# Fitting a minibinder to arsenate reductase

The binder covers a patch of a Bacteroidota arsenate reductase where a short strand, nearby helices and loops meet. This surface mixes hydrophobic side chains, charged ones and accessible backbone groups.

Target sequence: MITLLHNPACSKSSCAMDYSLQFPGLAIQTRWYVQDPLSKTELQELVQKLQLPAREIVRITEKDFIAQFGTETLDEETYLDILVQQPQFLQRPILIDGNTAFIGRPPELILDYLSAKAQA

Starting binder, 63 residues: PPNFTPEQLEELEDIRIAMRNLIRLLGNLTRLAREGGEDTGAERRVAIRHIRRTMERFRRVMQ

Predicted starting complex, target first:
């Protein structure tokens, strides 16, 4: 089961969604993470699968983020708490496949990944 | 040019994310190679294509 963390308001996320539709033989589910936010436990699992600091899954350069939290590096737990309360700051799209995950930017990486998965 | 435009700054952030993905792709290749997999050809082509595209994006934004 492949999960695509998606925000329909984001063009790169929508591009990844369009790529996923090209592979009907793959079991792909979409999670609209703004309408259906990840819990803190789910975010902790995501960070573990990505093997990245939590800061890397937050849109820290967004003007609304900077206005609320500044530009200094925050604690790991603080980034996760922000994403629990304000899921719109999650970096997107994200592909999760079992114990692996990556940020699908550029979205062609999602196309490449799904193409390889379909051929396996 | 004296300063990056907002569009160029967004591109720089996407290039940074793309470079992080390159590190991840190379890590996957190394793991597959160590596990004795013969099926690294597709992963090699993806990595090469991604490196080339990312470097061209970088060159364009830095001009």
């Amino acid at each position: 089961m492949i999960t695509l963390l998606h925000n329909p308001a984001c063009s790169k996320s929508s591009c990844a969604m369009d790529y996923s539709l090209q592979f009907p033989g793959l079991a792909i589910q979409t999670r609209w993470y703004v309408q259906d936010p990840l819990s803190k436990t789910e975010l902790q699992e995501l960070v573990q699968k990505l093997q990245l600091p939590a800061r890397e899954i937050v849109r820290i350069t967004e003007k609304d983020f900077i206005a609320q939290f500044g530009t200094e590096t925050l604690d790991e737990e603080t980034y996760l708490d922000i994403l629990v309360q304000q899921p719109q700051f999650l970096q997107r799209p994200i592909l999760i496949d079992g114990n692996t995950a990556f940020i699908g930017r550029p979205p062609e990486l999602i196309l490449d990944y799904l193409s390889a998965k379909a051929q396996a | 040019p004296p300063n990056f435009t907002p569009e160029q700054l967004e591109e720089l952030e996407d290039i940074r994310i793309a470079m992080r993905n390159l590190i991840r792709l190379l890590g996957n290749l190394t793991r597959l190679a160590r596990e004795g997999g013969e099926d690294t050809g597709a992963e090699r082509r993806v990595a090469i294509r991604h490196i080339r595209r990312t470097m061209e994006r970088f060159r364009r934004v830095m001009q």

All structures here are modelled, and the effect of each swap on binding comes from computation, not measurement. Each design is compared with the parent sequence, meaning the best one so far.

## 1. What does I17L do in the binder's first helix?

Prediction: The design is expected to bind far worse. I17 rests against target Q91, I103 and R105, whereas the leucine version cannot be placed reliably. The two side chains differ only in branching, so shape probably matters in this pose. I17 stays.

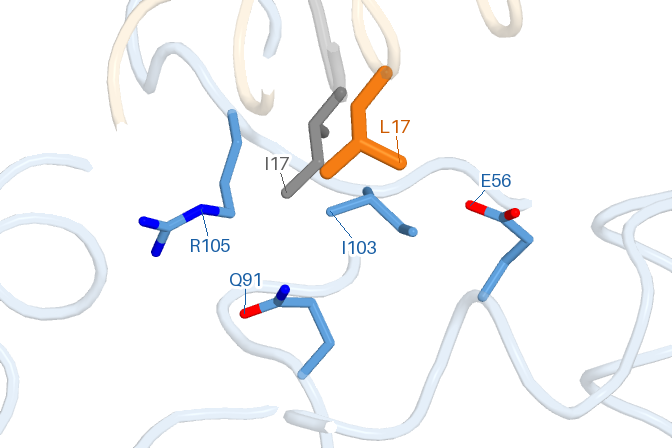
I17L is shown with the old side chain gray, the new one orange, and target E56, Q91, I103 and R105 blue. Each close-up shows one of several predicted models, with close polar atoms joined by dashes; the text counts only contacts that most of the models share.

## 2. What follows from D14E and R53S, one in each helix?

Prediction: The pair is expected to hurt badly. D14 forms salt bridges with target K12 and R105, while R53 only grazes target E108. With a longer acid and without the arginine, no dependable pose emerges. Either swap could be responsible, and both are dropped.

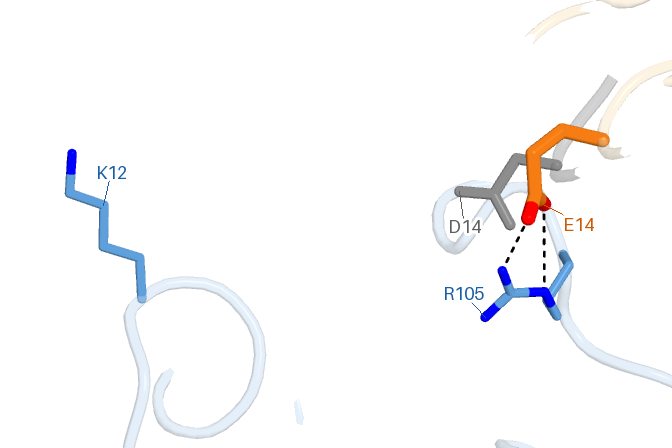
D14E is shown with target K12 and R105.

## 3. How do R24K in helix 1 and R57H in helix 2 fare?

Prediction: Much worse binding is expected. R24 lies against target F102, and R57 skims target P106. Lysine keeps the charge but lacks arginine's flat guanidinium group. The binder's placement becomes uncertain, though neither swap can be singled out. The parent sequence stands.

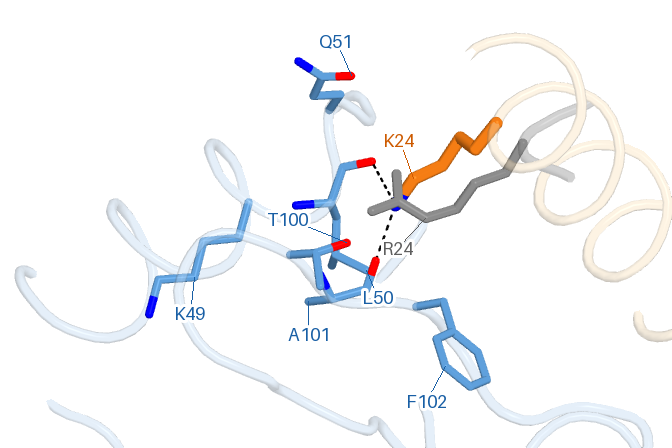
R24K appears near target Q51 and F102.

## 4. What about E13M in helix 1?

Prediction: This swap is expected to hurt greatly. E13 only brushes target T61, yet replacing its charge with hydrophobic methionine leaves no reliable pose. That faint contact does not explain the result. E13 remains.

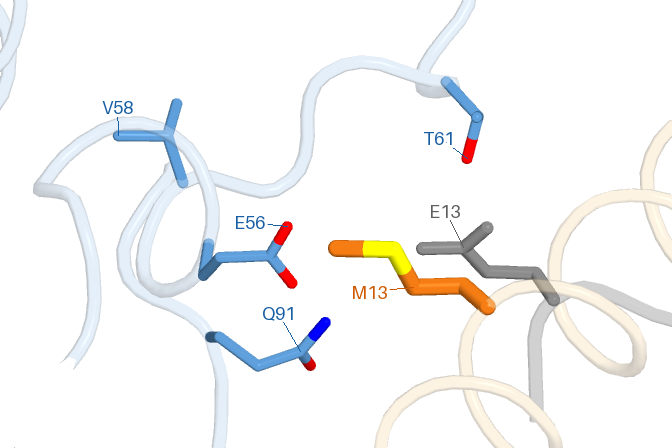
E13M is drawn with target E56, V58, T61 and Q91.

## 5. What happens with N21A and R24Q in helix 1?

Prediction: The design is predicted to bind much worse. N21 hydrogen-bonds to the backbone of target I103 and R105 and touches L109, while R24 meets target F102. The new complex is uncertain. Alanine's inability to form those bonds is a plausible cause, but this pair does not isolate it. Neither swap is kept.

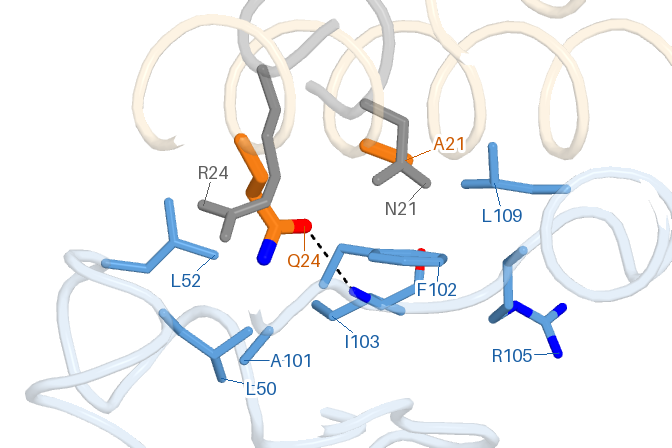
N21A and R24Q appear with target F102, I103, R105 and L109.

## 6. What does E43L do in helix 2?

Prediction: The swap is expected to help. E43 has no lasting partner, whereas leucine nestles against target Y113, A116 and K117. Their ring, methyl group and long carbon chain plausibly suit a hydrophobic neighbour.

The pose also shifts. Binder R20 gains contact with target P53, and binder L22 with target L109, while N21 trades target L109 for closer contact with I103. Binder D14 and I17 stop leaning on target K12 and I103, respectively. E43L enters the parent sequence.

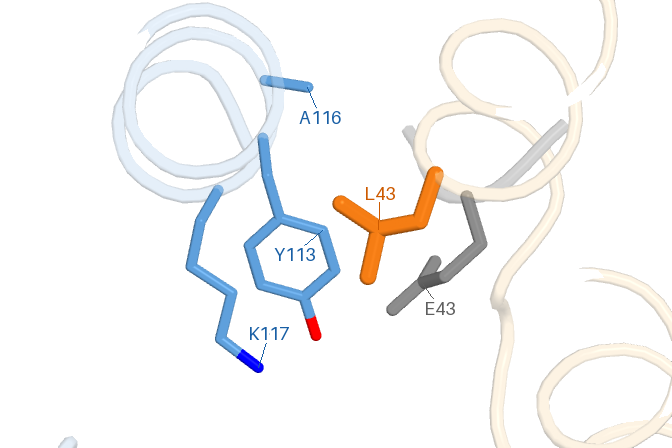
E43L is shown by target Y113, A116 and K117, with the old binder laid onto the new pose.

## 7. How does A18R in helix 1 fare?

Prediction: The design is predicted to bind better. A18 hardly reaches target R105 and P106, while arginine settles against P106. Its length probably helps by covering more of this loop. A18R is carried forward.

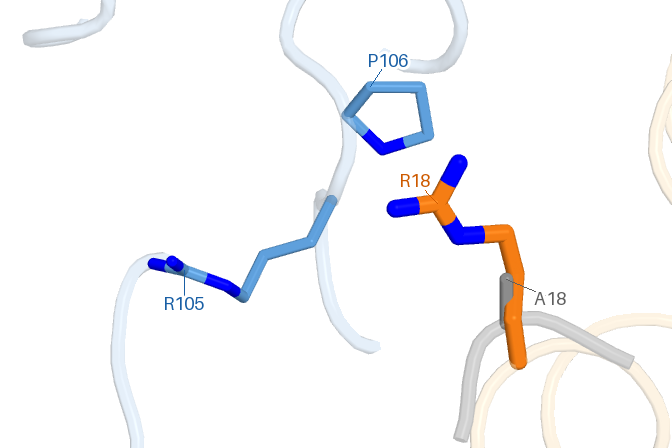
A18R appears beside target R105 and P106.

## 8. What follows from L25Q in helix 1?

Prediction: Binding is expected to be far worse. L25 sits against target F102, and glutamine leaves the binder without a convincing pose. A polar amide is probably a poor substitute for leucine beside this aromatic ring. L25 stays.

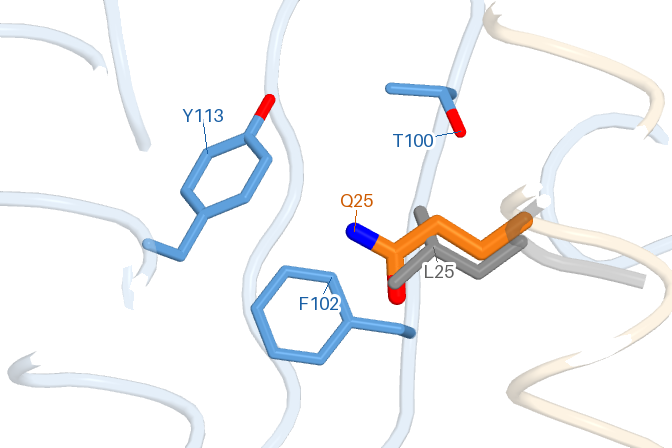
L25Q is drawn with target T100, F102 and Y113.

## 9. What about R24Y in helix 1?

Prediction: This swap is expected to hurt severely. In the parent sequence, R24 now touches target Q51 and hydrogen-bonds to its backbone. Tyrosine instead meets target L52, which loses its contact with binder R20. The lost bond or the bulky ring may be responsible. R24 remains.

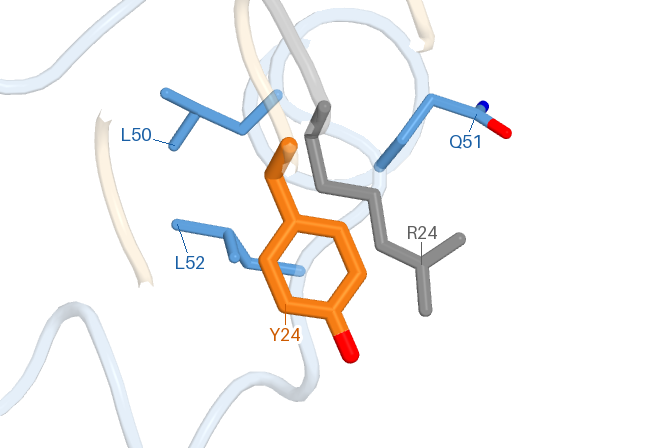
R24Y appears with target L50, Q51 and L52.

## 10. What does I17L do in the current parent sequence?

Prediction: Binding is expected to stay about the same. I17 now only grazes target E56, and leucine makes fuller contact there without a clear benefit. The contrast with design 1 suggests that the shifted pose makes this position less demanding. I17 is retained.

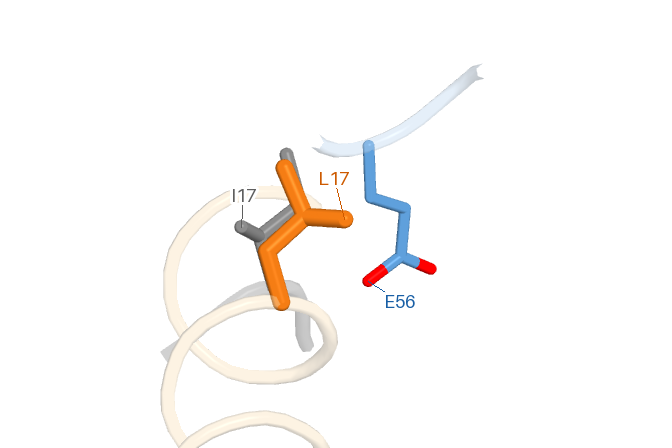
I17L is shown beside target E56.

## 11. How does N21E in helix 1 fare?

Prediction: The design is predicted to bind far worse. N21 touches target I103 and hydrogen-bonds to its backbone, while glutamate yields no trustworthy pose. Longer, negatively charged and unable to donate a hydrogen bond, it probably fits poorly against this strand. The swap is dropped.

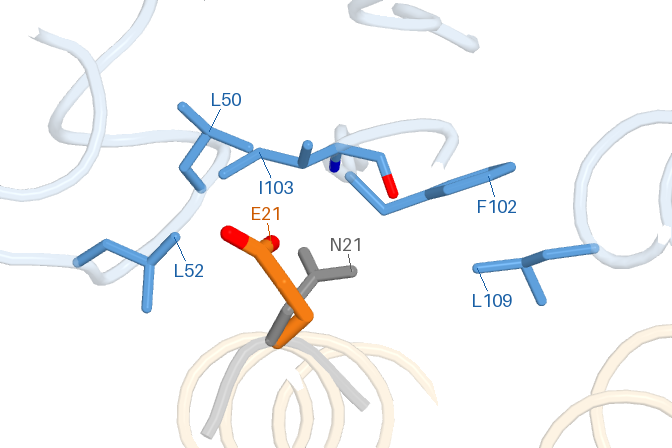
N21E is laid onto the earlier pose, near target F102, I103 and L109.

## 12. What happens with R20H and N21S in helix 1?

Prediction: Together they are expected to help. Histidine keeps arginine's contacts with target L52 and E56, loses P53, and replaces the E56 salt bridge with a hydrogen bond. Serine, though smaller than asparagine, preserves both the contact and the backbone bond with target I103.

Elsewhere, binder D14 gains a salt bridge with target R105, and binder R18 moves from target P106 to R105. Neither swap can be credited alone, and both join the parent sequence.

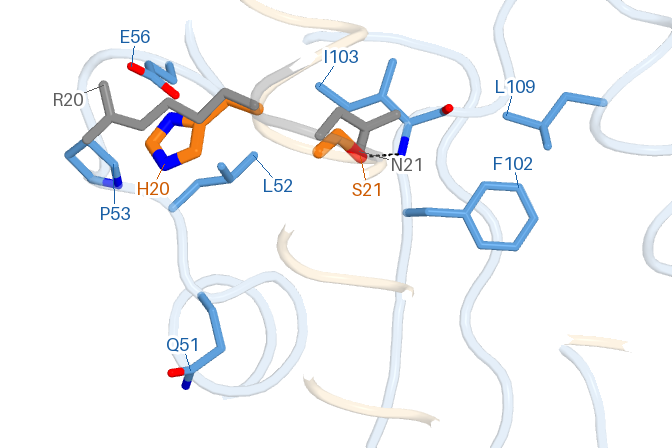
R20H and N21S appear with target L52, P53, E56 and I103.

## 13. What follows from H20L and R24Q in helix 1?

Prediction: The design is predicted to bind about equally well. Leucine loses the hydrogen bond to target E56 and only skims L52 and E56. Glutamine keeps the backbone bond to target Q51 and also reaches L52, while binder I17 gains contact with target E56 and I103. These changes may balance out. Neither swap is adopted.

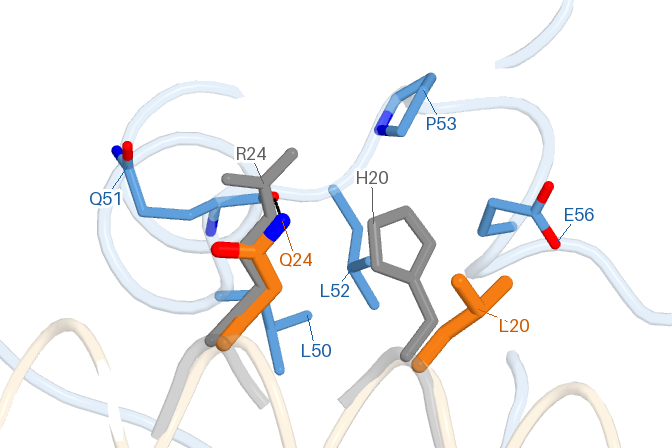
H20L and R24Q are drawn with target Q51, L52 and E56.

## 14. What does L43Y do in helix 2?

Prediction: The swap is expected to hurt greatly. L43 fits against target Y113, A116 and K117, but with tyrosine the binder's position is unresolved. The larger, rigid ring and its hydroxyl may not fit this patch. L43 stays.

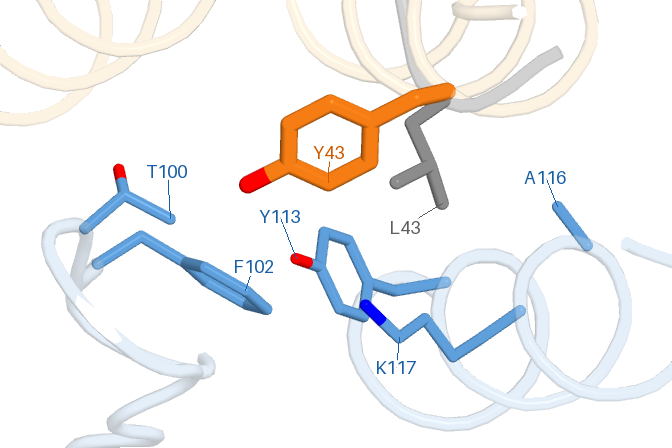
L43Y is laid onto the earlier pose, beside target Y113, A116 and K117.

## 15. What about P1N in the binder's opening loop?

Prediction: Essentially no change in binding is expected. Neither proline nor asparagine engages the target steadily. Binder N28 loses its hydrogen bond to the backbone of target K49, apparently at little cost. P1 remains.

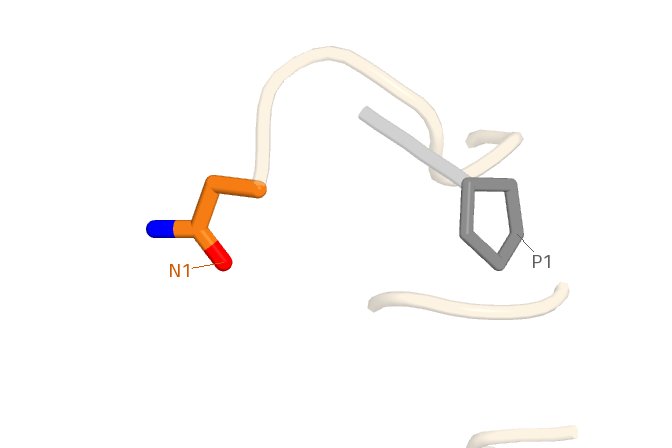
P1N is shown with the old binder laid onto the new pose and no target residue close enough to draw.

## 16. How does S21A in helix 1 fare?

Prediction: The design is expected to bind much worse. Removing serine's hydroxyl eliminates the backbone bond and contact with target I103. Binder D14 and R16 also lose their salt bridges to target R105 and E56. New contacts with target L50, L52 and P106 do not compensate, nor does separating binder R16 from the like-charged target R55. The hydroxyl seems to anchor this helix, and S21 stays.

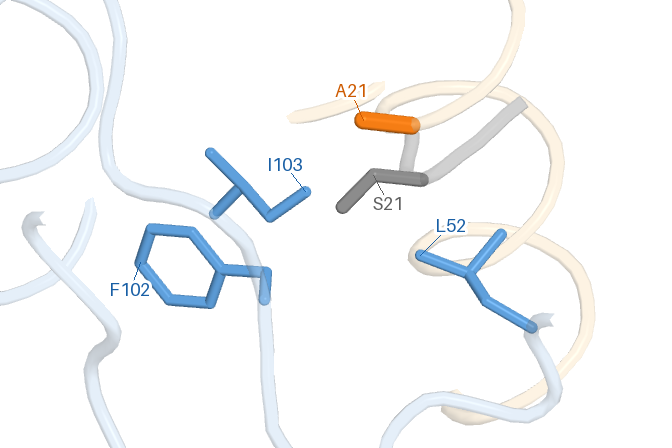
S21A appears with target L52, F102 and I103.

## 17. What does R24Q do alone?

Prediction: The swap is expected to be roughly neutral. Like arginine, glutamine touches target Q51 and hydrogen-bonds to its backbone, suggesting that the bond matters more than the charge. The parent sequence is unchanged.

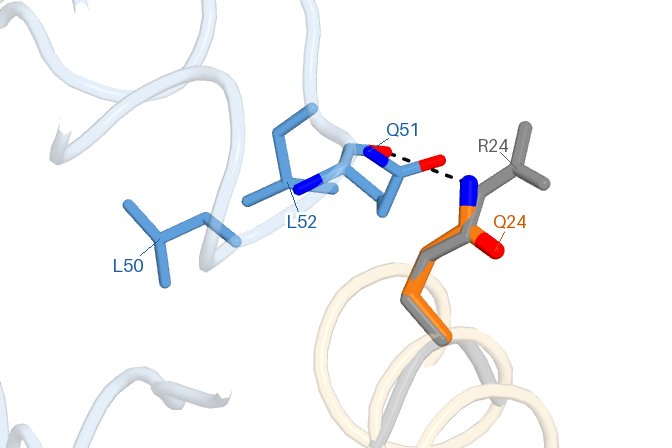
R24Q is drawn with target L50, Q51 and L52.

## What this target wants from a binder

Design 12 is the best overall. It carries A18R, R20H, N21S and E43L, and is predicted to bind far better than the starting binder.

Final sequence: PPNFTPEQLEELEDIRIRMHSLIRLLGNLTRLAREGGEDTGALRRVAIRHIRRTMERFRRVMQ

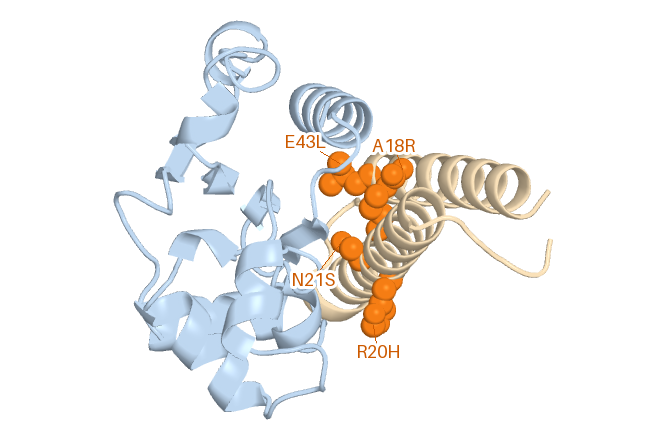
The final complex shows the target in pale blue, the binder in pale orange, and side chains that differ from the start as orange spheres.

On helix 1, the predictions favor a compact hydrogen-bonding side chain at position 21, serine or asparagine, facing the backbone of target I103. They also favor leucine at 25 against target F102, arginine or glutamine at 24 for the backbone of target Q51, and arginine's reach at 18. Histidine at 20 suits target L52 and E56, although leucine is tolerated alongside R24Q.

On helix 2, they favor leucine at 43 against target Y113, A116 and K117. In the final model, binder V46, R49, H50 and R53 gather around target D112, while binder D14 and R16 add salt bridges from helix 1, though none of these is tested alone.

The predictions argue against alanine or glutamate at 21, glutamine at 25, tyrosine at 24 or 43, and, in the starting binder, methionine at 13. As I17L illustrates, a swap's predicted cost can change once the pose shifts.